# Side-chain changes in a minibinder against a cyanobacterial response regulator

A tryptophan on a surface helix is the most distinctive residue of the site examined here, on a response regulator from Cyanophyceae. Small polar residues, a leucine and a glutamate share its helix, and a second tryptophan and a pair of arginines lie nearby. All structures and binding effects described are computational estimates, which only experiment could confirm.

Target sequence: MILILENDPAFRKSLTTWLVLEGFSVQAAGDGITGLQLIQSQHPDAVICDLDLPKLNGLDVLKALRQNASVADTAFLLMSSNPNDKMRCQAQKLGANGFLEKRRMWNQLSLILKSCLSNQS

Starting minibinder, 93 residues: SDEALEEFEELIEKVLDDDDEEEFEEKVKKIISENAKDYKEKLELIKEMIKRIKEFLKEGDENEDDKYADAMSYVVQFLVSLYLEVEEKLKKQ

Structure prediction before any mutation:
């Protein structure tokens, strides 16, 4: 199961539908606190998380996830509309499995997810 | 059906060169209405259109300019939203 954390309803629905059509099981939430609750209760195989989330931003979610032993090894991909090298470096230091540019992610998303999931098997 | 998908591909290339999104959406919906008579056939045609977009995405590279990336992201989002809309209507039958 893939968990999407994204506050924009239109993009959240589009990404969900895209992944469902690729054959993934998907759940979604609109904020970082709900996102952490779902991570802890559902134990997703991977998380795709927007950097700009209300309540807890994507880096805060990643940090909390990596500090929780029960879910610390969950595959975690960050996404951003306007990524920069500082954000990518911060994400890598906190243990993100990838960092995606939202307008460019469509062509590589399925491949990256399959790669992350096969490494966890 | 091949003719419909070829017409759709021409529209993709046009929106990549011209950013008239409203015209693109109207023409895509027209292709669907002319080539599918019920919601089930519409879903199958939209699925084929999505497969064609995946081929365009594979041919794109990371060095493509932002205009190309924005246009392809828009097309993906439009088609999947249209798929969801038609799927919901089919479920209500």

The binder faces the site mainly through its third and fourth helices. Every change is made to the binder, and each variant is compared with the reference, the best design up to that point.

## 1. Lys54→Arg

Per the model, Lys54→Arg probably enhances recognition of the target. The lysine, on helix 3, lies against target Trp18 and forms a salt bridge with Glu22. Arginine keeps both interactions and adds a hydrogen bond to the Trp18 backbone, plausibly because its broad guanidinium group can serve several acceptors. This variant becomes the reference.

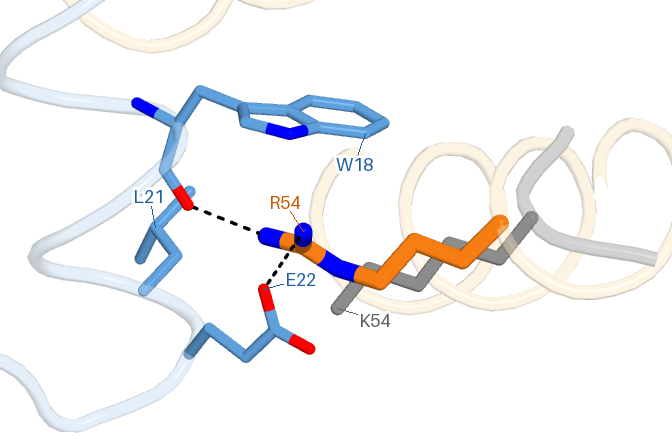
Lys54→Arg beside target Trp18, Leu21 and Glu22, with the old side chain gray, the new one orange and target residues blue. These views use one predicted model apiece and draw its polar contacts as dashes; a bond that most other predictions lack is treated as absent in the text.

## 2. Tyr83→Phe

With Tyr83→Phe, the binder's predicted hold on the target is essentially unchanged. Either ring on helix 4 rests against target Thr17 and Leu21, so the hydroxyl appears dispensable. A backbone hydrogen bond from binder Asn63 to target Arg104 disappears without evident cost. The reference keeps tyrosine.

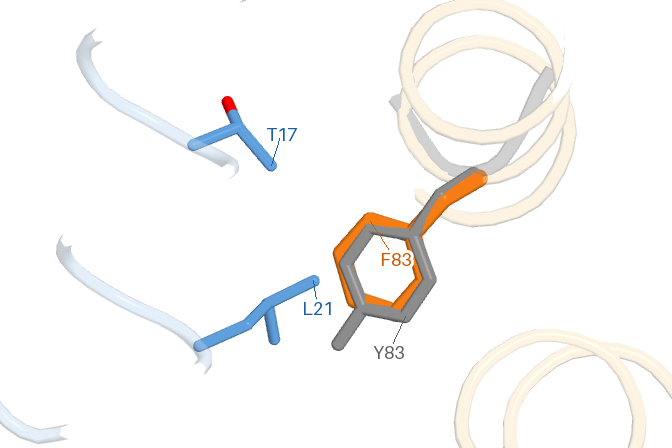
Tyr83→Phe beside target Thr17 and Leu21.

## 3. Ile53→Pro/Asp65→Glu/Leu84→Met

Benchmarked against the reference, Ile53→Pro/Asp65→Glu/Leu84→Met ranks far lower for predicted binding. Proline gives up the isoleucine's contact with target Trp18, the binder shifts, and Arg54 loses its packing against Trp18 and Glu22. Loop residue 65 was only marginally engaged, while Met84 adds target Ser14 to its neighbours. Proline distorting helix 3 is a plausible cause, though not isolated. The variant is discarded.

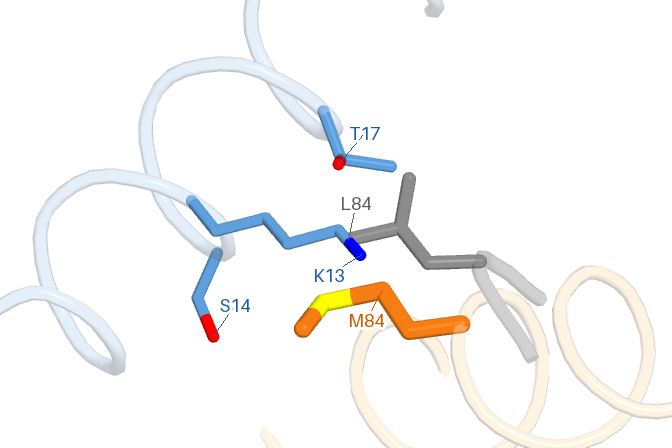
Leu84→Met beside target Lys13, Ser14 and Thr17.

## 4. Val76→Tyr/Tyr83→Phe

After Val76→Tyr/Tyr83→Phe, computed affinity is sharply reduced. Val76, on helix 4, touches both target tryptophans, Trp18 and Trp106. Tyrosine adds hydrogen bonds to the target backbone at Ser14 and Trp18, but binder Ile50 and Ile53 come away from Trp18, and Phe83 loses steady contact. Since Phe83 alone was tolerated, the bulk of Tyr76 probably disrupts the fit. Neither change is kept.

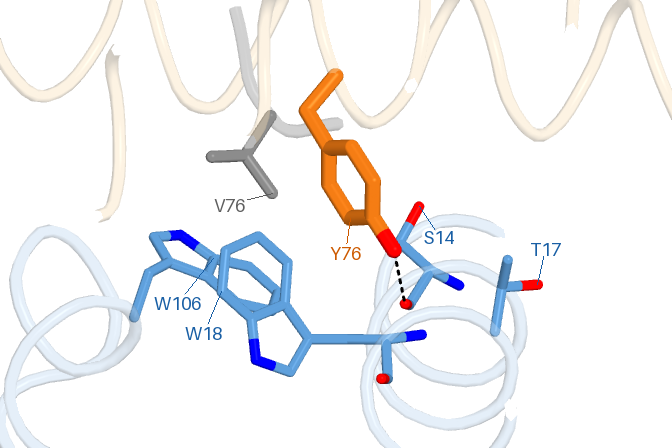
Val76→Tyr beside target Ser14, Thr17, Trp18 and Trp106.

## 5. Arg54→Lys/Ser73→Asp/Val80→Ser

Should the binder carry Arg54→Lys/Ser73→Asp/Val80→Ser, its affinity is expected to fall steeply. Lysine forfeits the hydrogen bond to the target's Trp18 backbone, undoing the earlier gain. On helix 4, Asp73 preserves the hydrogen bond to target Trp106, and Ser80 still meets Ser14 and Thr17, though with less nonpolar surface than valine, which may add to the loss. The reference stands.

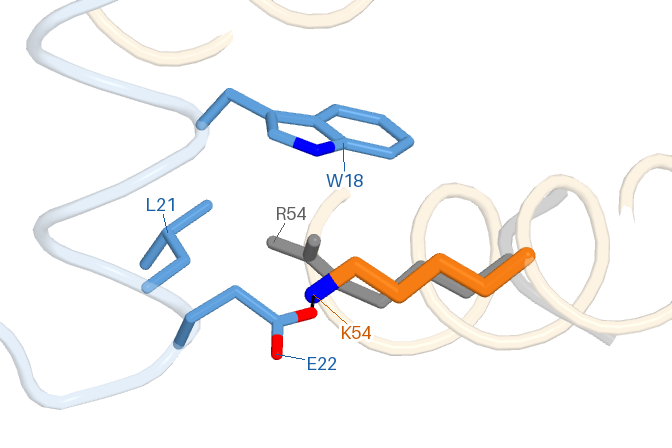
Arg54→Lys beside target Trp18, Leu21 and Glu22.

## 6. Ile50→Val/Ser73→Asp/Val80→Thr

In the model, Ile50→Val/Ser73→Asp/Val80→Thr probably improves recognition of the target. Val50, on helix 3, touches target Leu21 as well as Trp18, and Asp73 retains the serine's contacts. Thr80 keeps valine's branched shape while gaining a hydrogen bond to target Ser14 and contact with Trp18. That dual character is an attractive explanation, but the contributions cannot be separated. All three changes enter the reference.

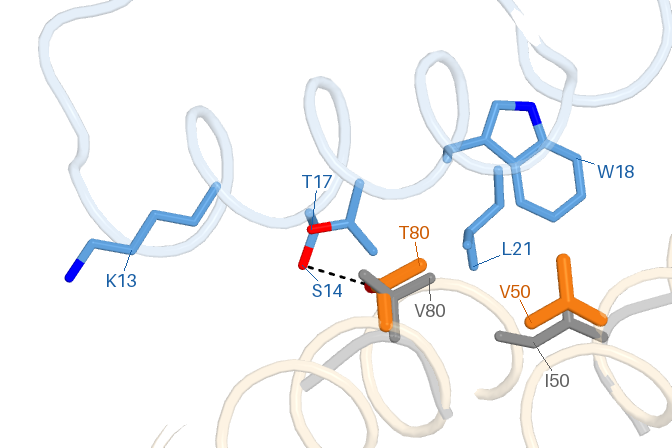
Val80→Thr and Ile50→Val beside target Lys13, Ser14, Thr17, Trp18 and Leu21.

## 7. Leu79→Val/Leu84→Ala

With Leu79→Val/Leu84→Ala, the modelled hold on the target tightens. Position 79 makes no persistent target contact with either side chain, and Ala84 touches target Lys13 as leucine did. The backbone of binder Gln77 gains a hydrogen bond to target Ser14, so the smaller residues may let helix 4 settle more favourably. Both changes are carried forward.

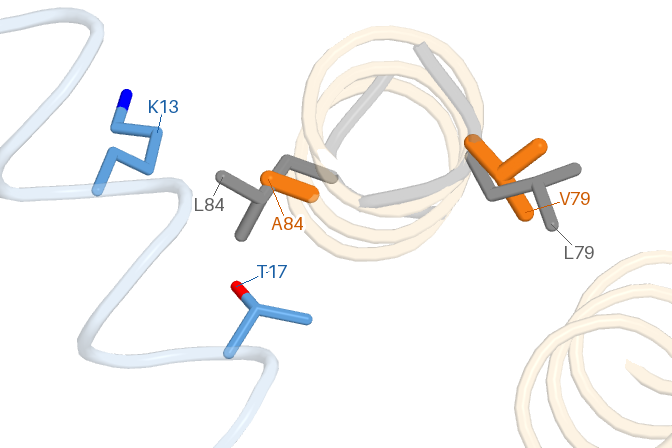
Leu84→Ala and Leu79→Val beside target Lys13 and Thr17.

## 8. Leu57→Met/Lys58→Leu/Asp73→Val

Set against the reference, Leu57→Met/Lys58→Leu/Asp73→Val ranks lower for computed binding. Met57, on helix 3, keeps the leucine's contacts with target Trp18, Trp106 and Asn107, and Leu58 gives up only a glancing contact. Val73 cannot hydrogen bond to Trp106, and binder Gln77 loses its interactions with target Phe11 and Ser14. The missing polar group at 73 is a likely contributor. The variant is dropped.

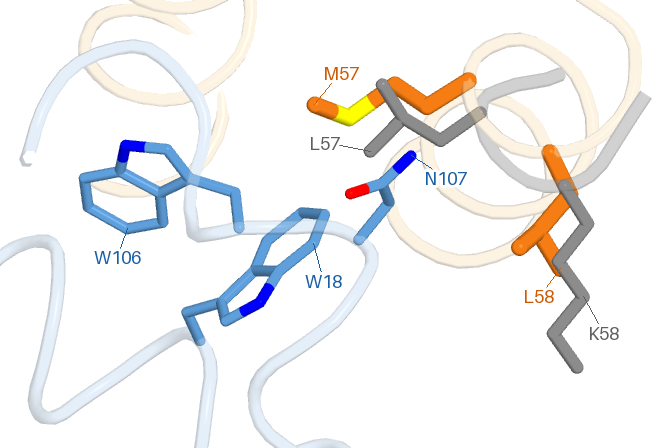
Leu57→Met and Lys58→Leu beside target Trp18, Trp106 and Asn107.

## 9. Arg54→Lys/Val76→Ser

Following Arg54→Lys/Val76→Ser, predicted affinity is greatly reduced. Lysine again lacks the bond to the target's Trp18 backbone. Ser76 still touches both tryptophans, but a small polar side chain presumably covers their rings less well than valine. The loss cannot be apportioned, and neither change is retained.

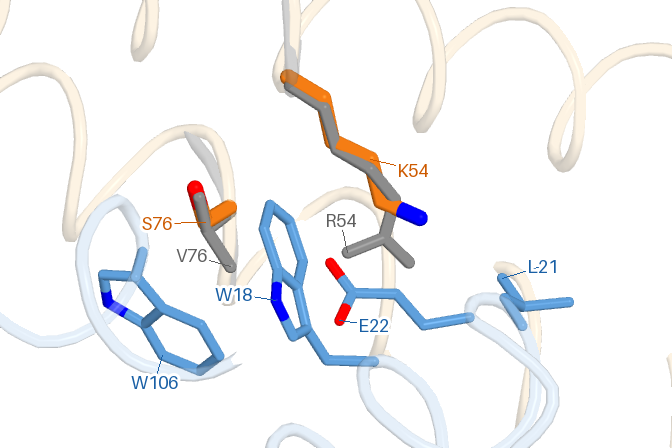
Arg54→Lys and Val76→Ser beside target Trp18, Leu21, Glu22 and Trp106.

## 10. Arg54→Gln/Asp66→Ser

If the binder carries Arg54→Gln/Asp66→Ser, its affinity is predicted to fall. Gln54 stays against target Trp18 but loses the backbone hydrogen bond and the salt bridge to Glu22. On helix 4, Ser66 replaces salt bridges to target Arg103 and Arg104 with a hydrogen bond to Arg103. Both changes remove complementary charge, which probably explains the decline. The reference is unaltered.

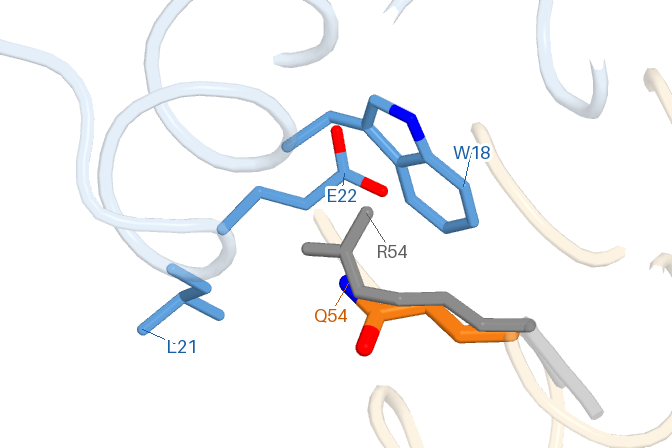
Arg54→Gln beside target Trp18, Leu21 and Glu22.

## 11. Leu57→Met/Thr80→His

According to the model, Leu57→Met/Thr80→His probably impairs recognition severely. Met57 preserves the leucine's contacts, whereas His80 loses the hydrogen bond to target Ser14, and binder Val50 and Ile53 separate from target Trp18. The imidazole ring may be too large for the space threonine occupies. The variant is set aside.

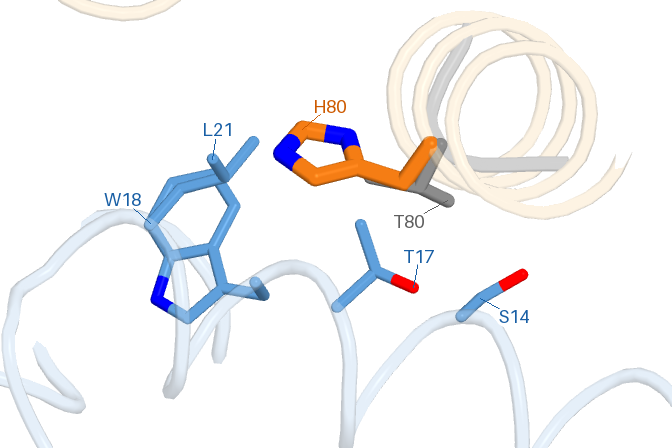
Thr80→His beside target Ser14, Thr17, Trp18 and Leu21.

## 12. Val50→Phe/Glu64→Tyr

With Val50→Phe/Glu64→Tyr, the predicted hold loosens. Phe50 still meets target Trp18 and Leu21, but Trp18 loses its contact with binder Ile53 and its hydrogen bond from Arg54, suggesting crowding. Tyr64 and nearby loop residues gain contacts with target Arg104, Asn107 and Leu111, which apparently do not compensate. Neither change is adopted.

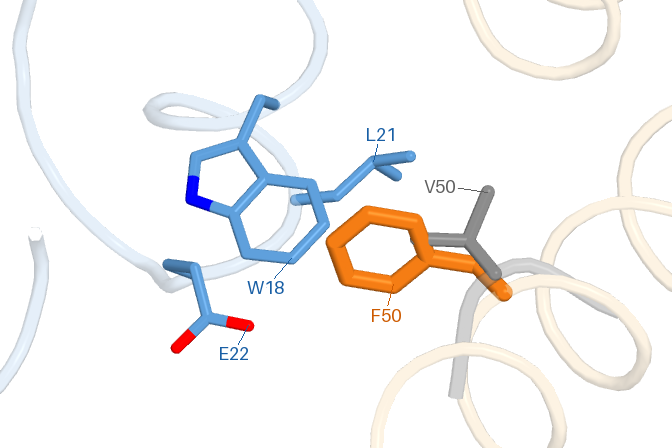
Val50→Phe beside target Trp18, Leu21 and Glu22.

## 13. Asp73→Asn

Compared with the reference, Asp73→Asn ranks about equally for predicted binding. Asparagine maintains the contact with target Arg103 and the hydrogen bond to Trp106. Hydrogen bonding therefore seems to matter more here than negative charge. Aspartate stays in the reference.

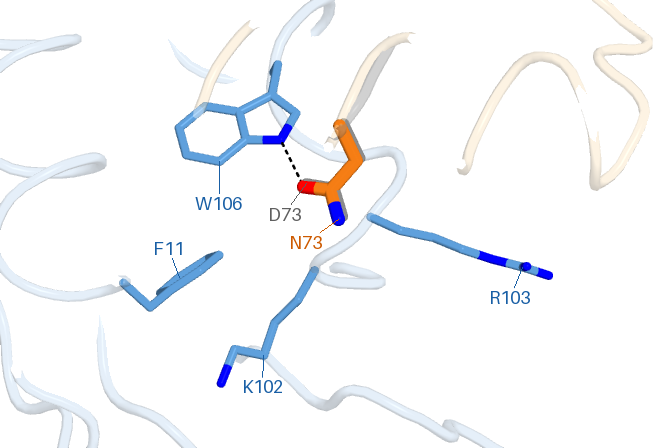
Asp73→Asn beside target Phe11, Lys102, Arg103 and Trp106.

## 14. Leu57→Met/Asp73→Ser

Computed affinity after Leu57→Met/Asp73→Ser is about the same. Met57 touches target Trp18, Trp106 and Asn107 as leucine does, and Ser73 retains the bond to Trp106. This tolerance suggests that methionine was not the main liability in variants 8 and 11. The reference remains in place.

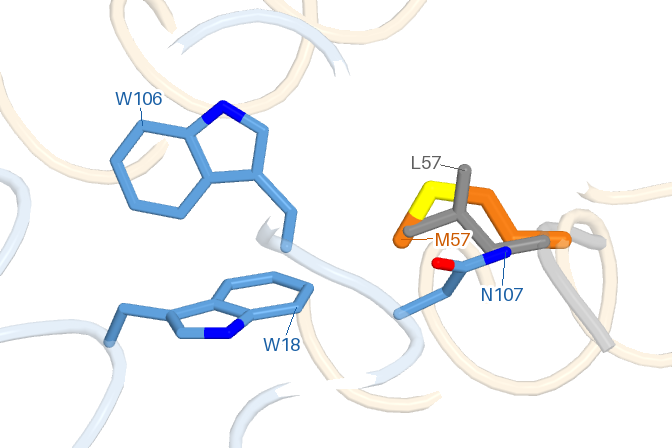
Leu57→Met beside target Trp18, Trp106 and Asn107.

## 15. Lys47→Met/Tyr83→Asn

Should the binder carry Lys47→Met/Tyr83→Asn, its affinity is expected to drop. Lys47, on helix 3, and Tyr83 both lie against target Leu21. Methionine only grazes it, and the short asparagine reaches Thr17 alone. Uncovering this hydrophobic residue plausibly accounts for the loss. The variant is not kept.

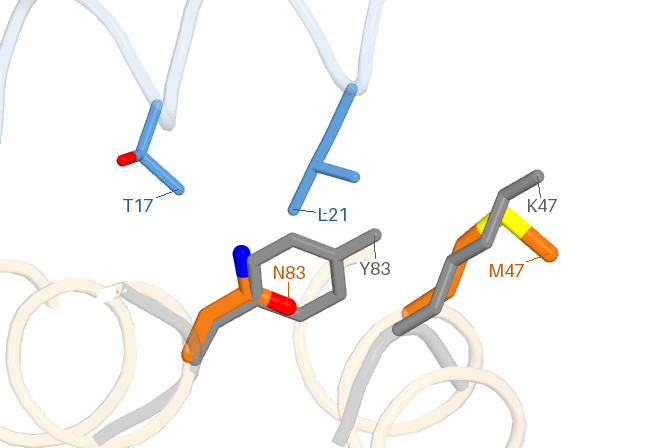
Tyr83→Asn and Lys47→Met beside target Thr17 and Leu21.

## 16. Glu88→Ala

Per the model, Glu88→Ala probably leaves recognition intact. The glutamate, late in helix 4, only brushes target Lys13, so little seems lost when alanine makes no lasting contact. The reference keeps glutamate.

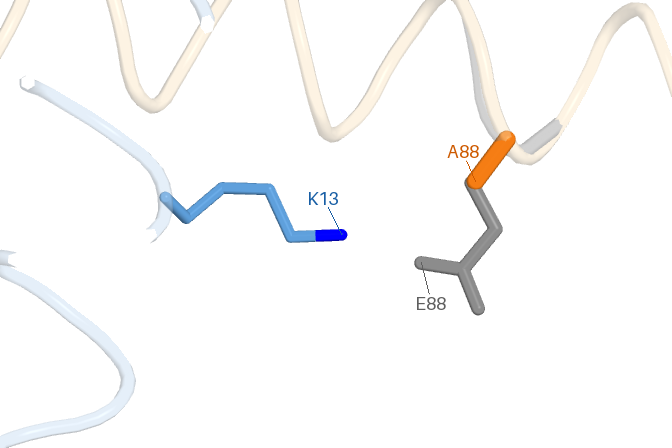
Glu88→Ala beside target Lys13.

## The resulting design and the preferences of the site

The best design is variant 7, carrying Ile50→Val/Lys54→Arg/Ser73→Asp/Leu79→Val/Val80→Thr/Leu84→Ala. Its predicted binding ranks far above that of the starting design, and its interface is modelled with confidence.

Final sequence: SDEALEEFEELIEKVLDDDDEEEFEEKVKKIISENAKDYKEKLELIKEMVKRIREFLKEGDENEDDKYADAMDYVVQFVTSLYAEVEEKLKKQ

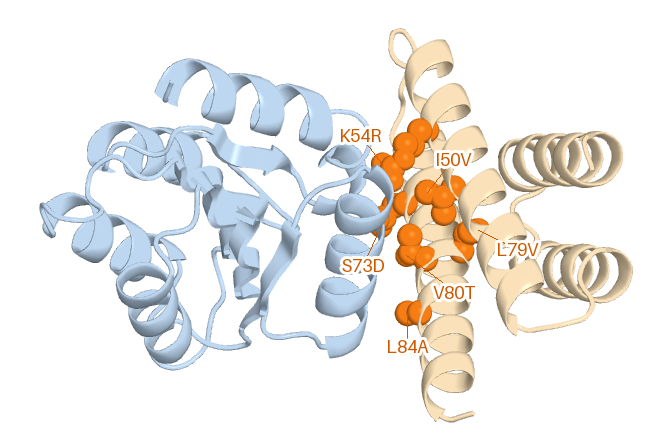
The whole final complex, with the target pale blue, the binder pale orange and side chains that differ from the start as orange spheres.

The predictions favour enclosing target Trp18 with moderately sized aliphatic residues at binder positions 50, 53, 57 and 76, together with an arginine at 54 that engages both the Trp18 backbone and Glu22. On helix 4 they favour threonine at 80 for target Ser14, a small hydrogen-bonding residue at 73 for Trp106, and an aromatic ring at 83 over Leu21. Aspartates at 66 and 70 complement the target's arginine pair, and the smaller Val79 and Ala84 are favoured together.

The predictions disfavour replacing Arg54. On the evidence of combined changes, they also argue against bulky rings at 50, 76 or 80, serine at 76 or 80, proline within helix 3, and loss of the polar group at 73 or the charge at 66. New contacts elsewhere do not appear to repay a disturbed fit around target Trp18.